# Editing a nanobody against a helix-turn-helix protein

The target is a helix-turn-helix domain-containing protein from Mycobacteriaceae.

Target sequence: MVTYERVWDALTTTPAEADELHARSQLLHALTSLVHTRGWSVEEAARHLHLTAVRTELLIAGDINAFSLDELRALDDLTRTPGG

Starting nanobody, numbered sequentially along the chain: QVQLVESGGGLVQAGGSLRLSCAASGSVSSSDIMGWYRQAPGKQRELVAAILSPRNILYADSVKGRFTISRDNAKNTVYLQMNSLKPGDTAVYYCNLLQEVGGRWQAYWGQGTQVTVSS

This is the structural model for those sequences.
């Protein structure tokens, strides 16, 4: 019986793919949690993150396909800089 | 214990469509991850699509825009709608379920259904 520590090891063919999806999922989760914790509306989140309303809704929905790893890193950096 | 049964495979002309179904039975939860993989002769099994959650769906780049995965939790059934089929989509398609038990992920596999796309 085969088991995996990370779901991404089961869902991907190579360790590089698993590492990337893991990093993307961690960043996406941190961003969606921040929006929830801050109590931001879609409009407020869009303004703080410099995104359109549509893309902000995709972020809040946790859509892993909507953002590249580089985009998620850039968004994470924005949340680390008060006042922006 | 989880058992997976695929259906819906067959022979189709290039440009055609097929819909695969996979029914899961046994100790199945709506939080289990279900997906589709495929394996062509002489190639490694590859992910086609997976539903991680209602809002998190993965697709292989080669099928994006052509294939759609969906899930009916009441029936514990996952579907793969395959449109604009190409000869390169010819493979055995396997249903997969991933279940987290004690902090680790366990995989279950169906027996597969053949999809053949003729030109």
């Amino acid at each position: 019986m085969v088991t995996y520590e990370r779901v991404w090891d089961a869902l991907t063919t190579t360790p590089a793919e698993a590492d990337e999806l893991h990093a993307r999922s961690q960043l996406l989760h941190a961003l969606t949690s921040l929006v929830h914790t801050r109590g931001w509306s879609v409009e407020e989140a869009a303004r703080h993150l410099h995104l359109t309303a549509v893309r902000t809704e995709l972020l809040i929905a946790g859509d892993i396909n909507a953002f590249s790893l580089d985009e998620l890193r850039a968004l994470d950096d924005l949340t680390r800089t008060p006042g922006g | 214990q989880v058992q997976l049964v695929e259906s819906g495979g067959g022979l189709v002309q290039a440009g055609g469509s097929l819909r695969l179904s996979c029914a899961a039975s046994g100790s199945v939860s709506s939080s289990d991850i279900m997906g589709w993989y495929r394996q062509a002769p002489g190639k490694q099994r590859e992910l086609v699509a997976a539903i991680l959650s209602p809002r998190n769906i993965l697709y292989a780049d080669s099928v994006k825009g052509r294939f759609t995965i969906s899930r009916d939790n009441a029936k514990n059934t996952v579907y793969l709608q395959m449109n604009s089929l190409k000869p390169g989509d010819t493979a055995v398609y396997y249903c997969n379920l991933l279940q987290e038990v004690g902090g680790r992920w366990q995989a279950y596999w169906g027996q597969g259904t053949q999809v053949t796309v003729s030109s």

All structures here are computed, so every effect on binding is a prediction rather than a measurement.

## CDR2 and the target's helices and loop

Does a candidate with R55H, N56L and I57V improve on the starting nanobody's binding?

Yes, predicted binding improves, and this candidate becomes the parent sequence. In CDR2, Leu56 exchanges asparagine's hydrogen bonds for packing against target Trp8 and Ser25, while still meeting Ile64. Val57 now pairs its backbone with target Gly62 and Ile64, and binder Tyr59 and Lys64 hydrogen-bond to target Asn65. His55 only grazes the target, where arginine rested on Ala61. Nonpolar packing and backbone pairing plausibly help, but no edit can be credited alone.

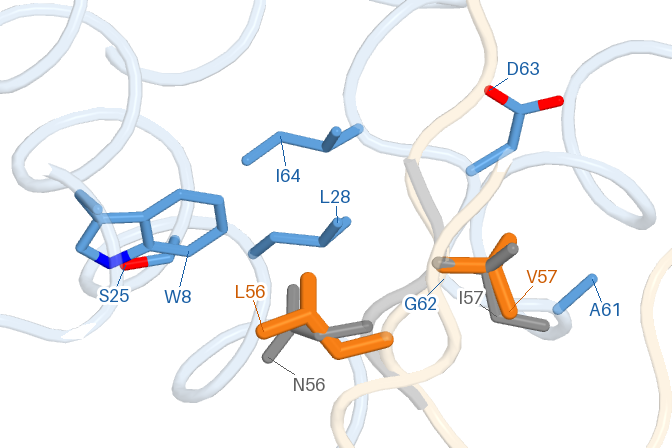
N56L and I57V near target Trp8, Ser25, Gly62 and Ile64, with the old binder laid onto the new pose, old side chains gray, new ones orange and target residues blue. The close-ups each come from a single predicted structure, whose polar contacts are dashed; the discussion ignores those that don't recur across predictions.

What is the verdict on L52I?

The edit is predicted to be detrimental and is dropped. Both side chains lie against target Trp8 and Leu11, so the contacts do not explain the loss. Isoleucine branches closer to the backbone and may fit less comfortably.

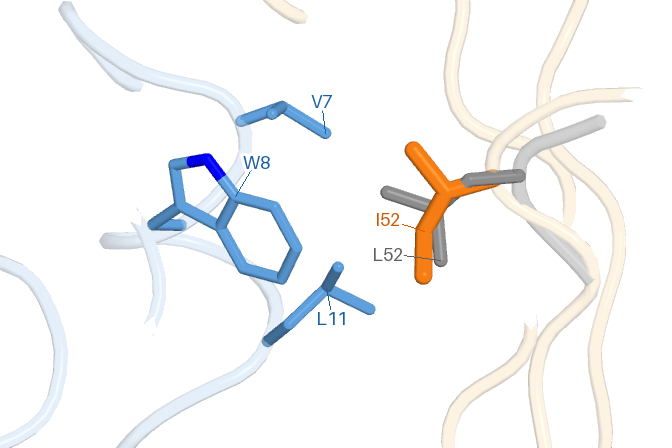
L52I beside target Val7, Trp8 and Leu11.

Do L58M and Y59R give the target a stronger partner?

Yes, a stronger one in the model, and both edits carry forward. Binder Met58 covers target Leu21 and Ile64, as leucine did. Arg59 keeps the hydrogen bond from its backbone to target Asn65 and adds a salt bridge to Asp63. That charge pairing is a likely contributor, though methionine may also help.

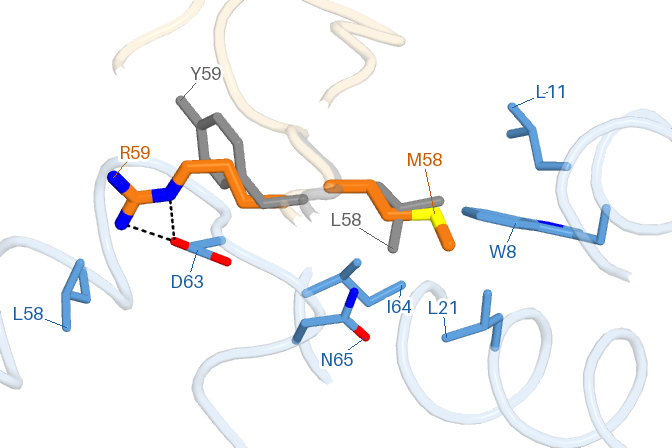
L58M and Y59R with target Leu21, Asp63, Ile64 and Asn65.

Imagine a candidate that differs from the parent sequence only by H55R and R59Y. How does its affinity compare?

Its predicted affinity is far lower, so neither edit is kept. Binder Arg55 settles against target Thr32, whereas histidine skimmed Ile60 through Gly62. Tyr59 retains the backbone hydrogen bond but cannot form the salt bridge to target Asp63. This supports a role for the bridge, although Arg55 may share the blame.

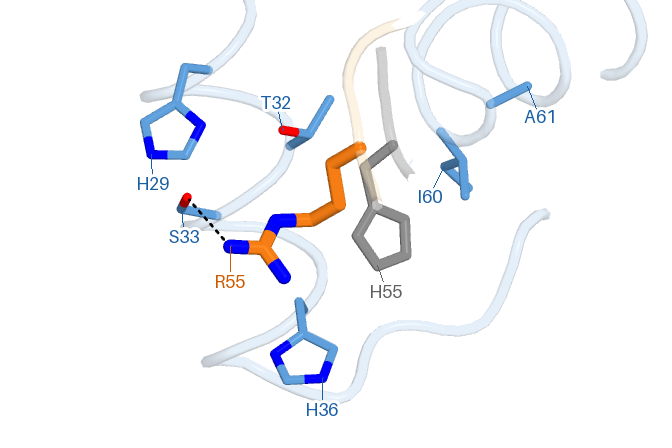
H55R near target Thr32, Ile60 and Ala61.

## Around target Leu11

Does L98M make the nanobody a weaker binder?

Yes, it is predicted to be far weaker, and Leu98 stays. This CDR3 leucine sits against target Ala10 and Leu11. Methionine keeps Ala10 and reaches Tyr4 but lets go of Leu11. Both side chains are nonpolar, which suggests that shape matters on this helix.

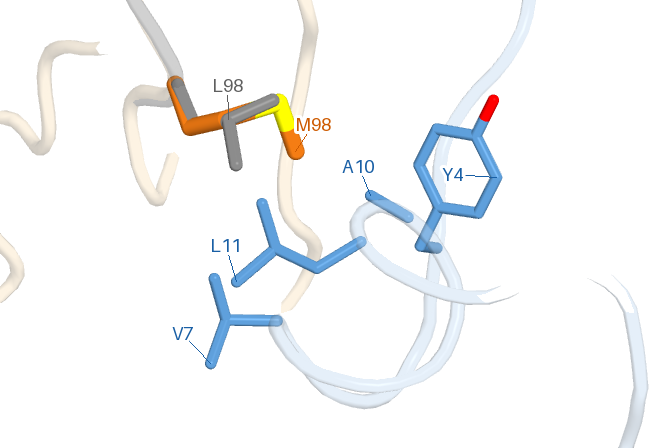
L98M among target Tyr4, Val7, Ala10 and Leu11.

Is the A50R candidate predicted to bind more strongly?

No, it is predicted to bind far more weakly and is set aside. Ala50 in CDR2 lightly brushes target Leu11. With arginine, the complex cannot be modelled reliably, so its contacts are unknown. There may be no room for a long, charged side chain beside that leucine.

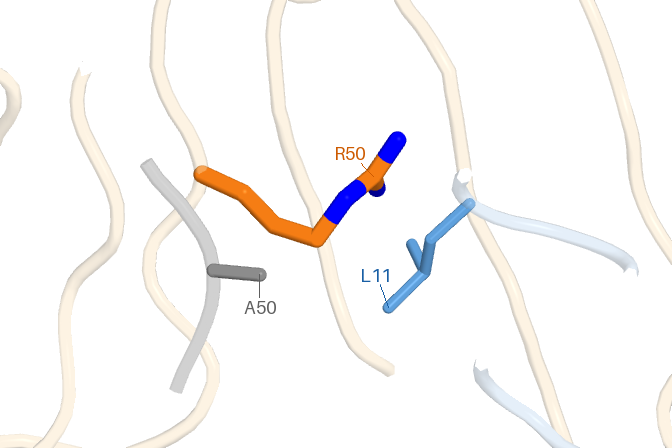
A50R next to target Leu11.

## The target's loops and Val7

Compared with the parent sequence, does V57R improve binding?

No, computed binding is on a par, and Val57 is retained. Arginine trades valine's contact with target Asp63 for a hydrogen bond to the Ala61 backbone, while binder Met58 picks up target Trp8 and Leu11. Backbone pairing with target Gly62 and Ile64 survives, which may explain the tolerance.

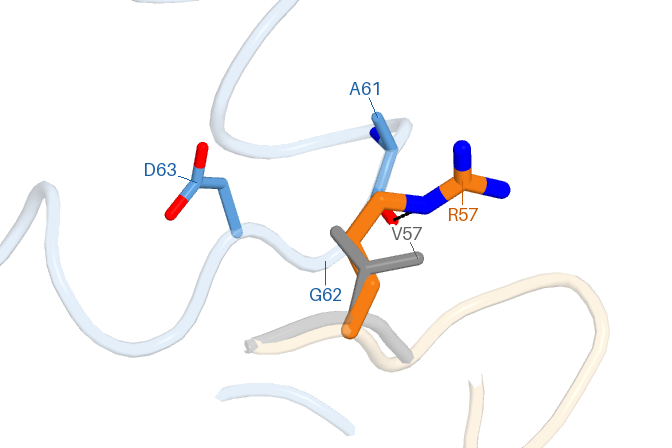
V57R alongside target Ala61, Gly62 and Asp63.

What is the verdict on R104G?

It is detrimental in the prediction, so the parent sequence stands. Arg104 in CDR3 hydrogen-bonds to the backbone and side chain of target Thr3 and lies against Thr3 and Tyr4. Glycine leaves only a glancing contact with Tyr4, and losing that hold on the target's N-terminal segment probably accounts for the decline.

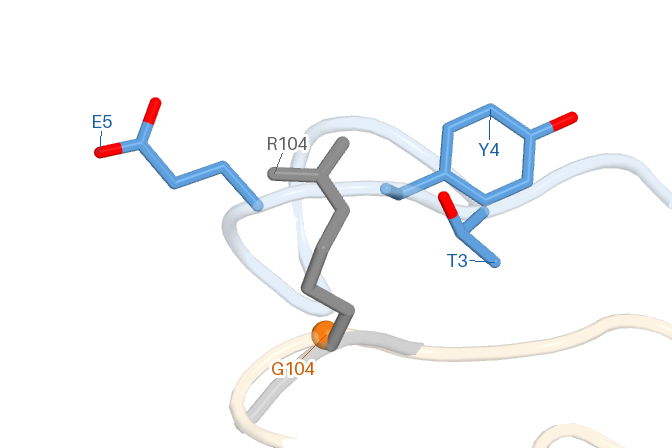
R104G with target Thr3, Tyr4 and Glu5.

Does I33V give the target a stronger partner?

Yes, the candidate is predicted to be stronger and becomes the parent sequence. This CDR1 position meets target Val7 both before and after the edit, so the contacts offer no clear reason. Valine is one carbon smaller and may simply sit more easily there.

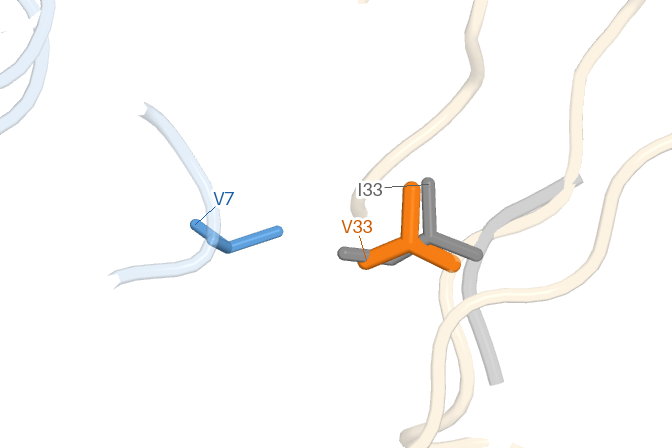
I33V beside target Val7.

## CDR2 and CDR3 across the nonpolar surface

Suppose a candidate differs only by L52D and W105F. How does its affinity compare?

Its expected affinity is far lower, and both edits are discarded. In the parent sequence, Leu52 covers target Val7, Trp8 and Leu11, while Trp105 lies along target Tyr4, Arg6 and Val7. The candidate has no dependable modelled arrangement. Burying aspartate's charge against a nonpolar patch is probably costly, but the smaller ring at 105 could contribute.

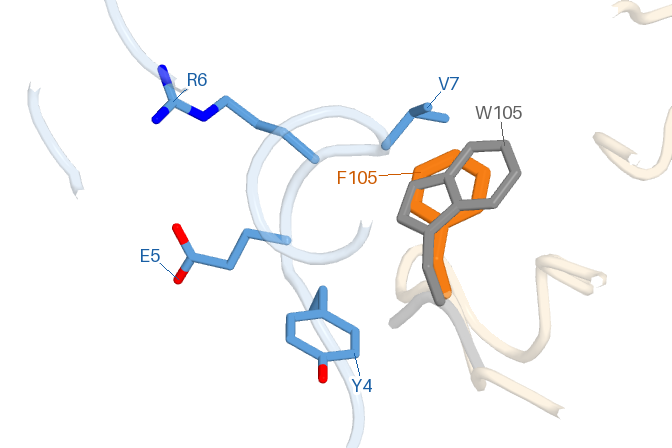
W105F with target Tyr4, Glu5, Arg6 and Val7.

Do L98I, R104K and W105V together weaken the binder?

Yes, modelled binding is much weaker, and none is kept. Ile98 still meets target Ala10 and Leu11 and adds Val7. Val105 keeps tryptophan's partners, though with less surface to offer. Lys104 loses the hydrogen bonds to target Thr3, so positive charge alone seems not to replace arginine. Binder Val33 and Leu52 also lose target Val7, leaving several possible causes.

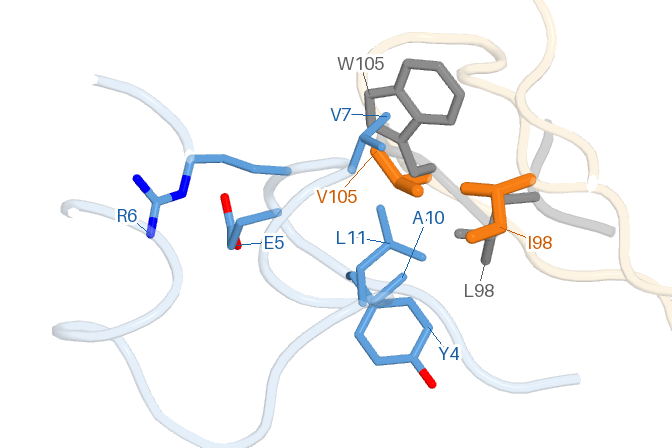
W105V and L98I near target Tyr4, Val7, Ala10 and Leu11.

Is a candidate with L52P, L56Y and W105Y predicted to bind more strongly?

No, the prediction is far weaker binding, and the parent sequence stands. Pro52 loses target Val7. Tyr56 leaves target Trp8 and Ile64 for Ser25, Leu28 and His29, hydrogen-bonding to the Ser25 backbone. Tyr105 keeps its backbone bond to target Tyr4, but its packing shifts from Tyr4 to Glu5. Each edit gives up a nonpolar contact, and proline may also strain CDR2.

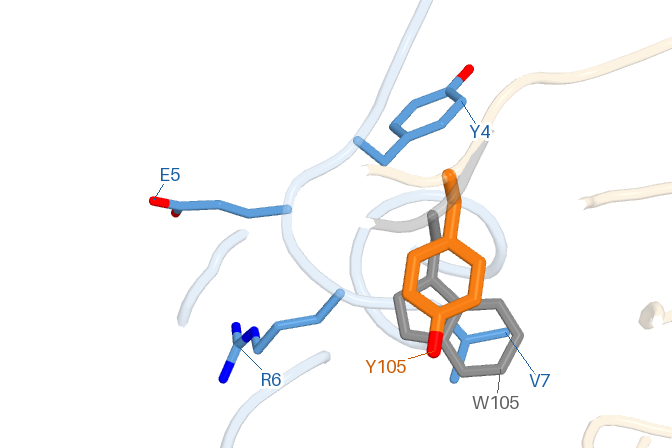
W105Y beside target Tyr4, Glu5, Arg6 and Val7.

Does binding improve with L56K, R59S and W105F?

No, predicted binding declines sharply, and the edits are dropped. Lys56 gains a hydrogen bond to target Ser25 but loses Trp8. Ser59 gives up the salt bridge to target Asp63, and Phe105 leans on target Glu5 in place of Tyr4 while keeping its backbone bond. The new hydrogen bond apparently cannot offset the combined losses.

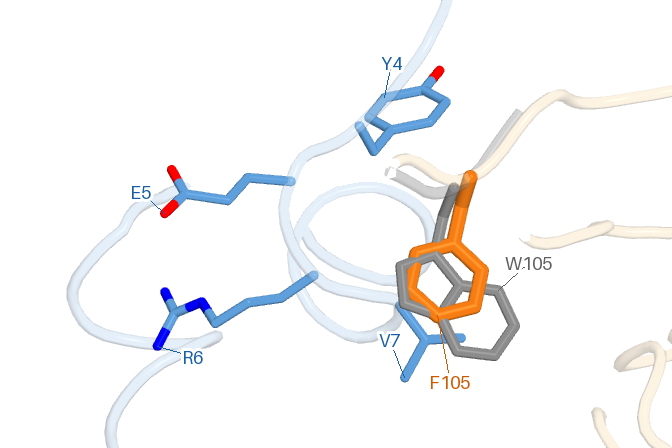
W105F near target Tyr4 through Val7.

What is the verdict on L98Q, G103K and R104Y?

They are predicted to be severely detrimental and are not adopted. The model cannot place this candidate with confidence, so only the old contacts offer clues. Gln98 puts a polar amide where leucine met target Ala10 and Leu11, and Tyr104 removes the arginine that held target Thr3. Lys103 replaces a flexible glycine that just grazed target Glu5. Any of these could matter.

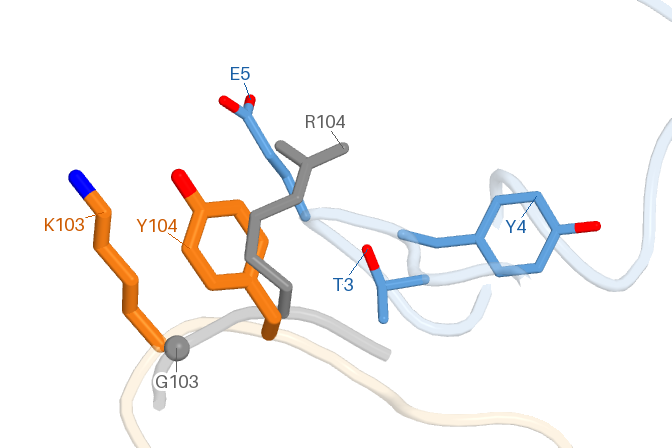
R104Y and G103K with target Thr3, Tyr4 and Glu5.

Do L56K and A107M give the target a stronger partner?

No, a far weaker one by prediction, so neither carries forward. Lys56 again exchanges packing on target Trp8 for a hydrogen bond to Ser25. Met107 reaches target Tyr4 and Ala10, where alanine only brushed Val2, and binder Val33 loses target Val7. Either charge at a nonpolar site or extra bulk in CDR3 could be responsible.

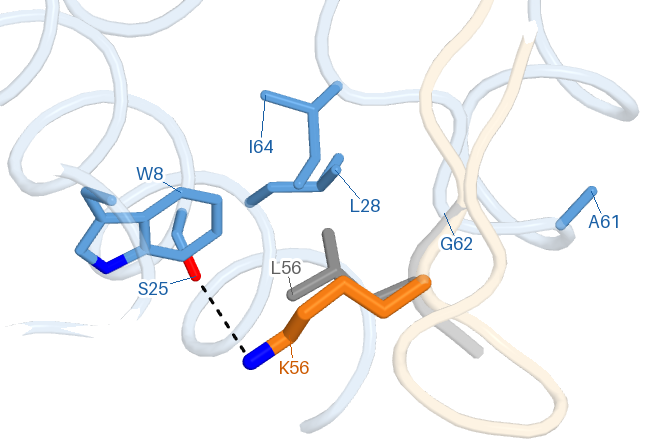
L56K among target Trp8, Ser25, Leu28 and Ile64.

Imagine L52R as the only edit to the parent sequence. How does affinity compare?

Computed affinity is far lower, and Leu52 stays. Leucine's packing with target Val7, Trp8 and Leu11 disappears, and arginine finds no lasting contact in its place. Together with the isoleucine, aspartate and proline candidates, this suggests that the site needs both leucine's shape and its nonpolar character.

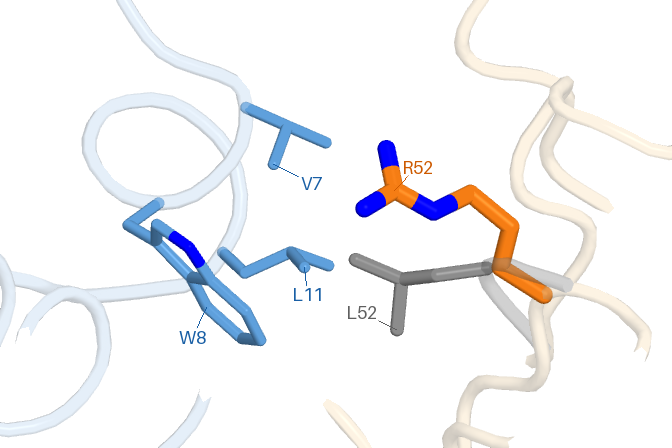
L52R with target Val7, Trp8 and Leu11.

Does L98A make the nanobody a weaker binder?

Yes, much weaker in the model, and the edit is discarded. Alanine only skims target Val7 and Leu11, where leucine rested against Ala10 and Leu11. The neighbours shift too: binder Leu52 loses target Val7 and Leu11, and framework Tyr37 moves its hydrogen bond from the backbone of target Ala10 to that of Leu11. Leu98 therefore seems to help seat the surrounding interface.

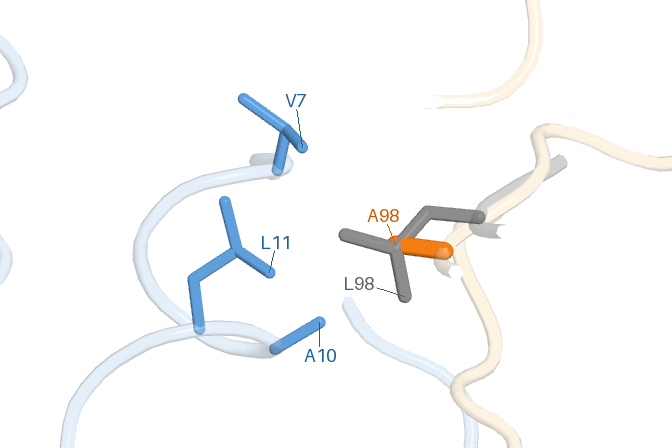
L98A beside target Val7, Ala10 and Leu11.

Is the candidate with M58V and R104Y predicted to bind more strongly?

No, it is predicted to bind more weakly, and the parent sequence stands. Val58 keeps target Ile64 but trades Leu21 for Trp8, while binder Leu56 shifts from target Trp8 to Ser25. Tyr104 rests on target Glu5 and loses the hydrogen bonds to Thr3. That loss echoes R104G, though the CDR2 rearrangement may also count.

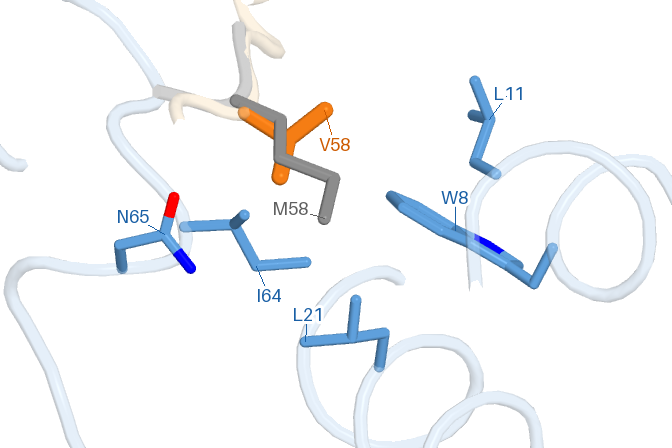
M58V near target Trp8, Leu21 and Ile64.

## The whole interface

The best design carries I33V, R55H, N56L, I57V, L58M and Y59R. It is predicted to bind far better than the starting nanobody, with moderate confidence in the modelled interface.

Final sequence: QVQLVESGGGLVQAGGSLRLSCAASGSVSSSDVMGWYRQAPGKQRELVAAILSPHLVMRADSVKGRFTISRDNAKNTVYLQMNSLKPGDTAVYYCNLLQEVGGRWQAYWGQGTQVTVSS

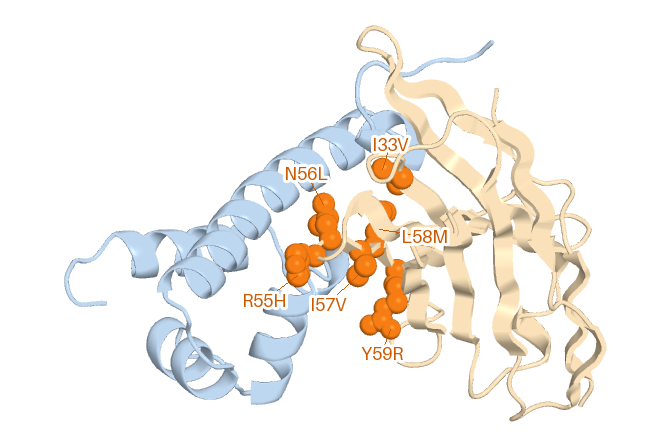
The final complex, with the target pale blue, the binder pale orange and side chains that differ from the start as orange spheres.

The predictions favor a close nonpolar fit to the target helix bearing Val7, Trp8, Ala10 and Leu11. Binder Leu52 and Leu98 have the clearest support, since even conservative single edits lower predicted binding, and valine is preferred to isoleucine at 33. Framework Tyr37 adds a hydrogen bond to the same helix.

Around target Gly62 through Asn65, the models favor nonpolar Leu56 and Met58, backbone pairing at binder position 57 with either valine or arginine, and Arg59 opposite target Asp63. Along the target's N-terminal segment, they favor Arg104 for its hydrogen bonds and Trp105 for its broad ring. The preferences at 56, 58, 59 and 105 are less certain because they rest on combined edits.

The predictions argue against a large charged side chain at binder position 50, charged or polar replacements at 52, 56 and 98, shrinking Leu98, and giving up the hydrogen bonds to target Thr3.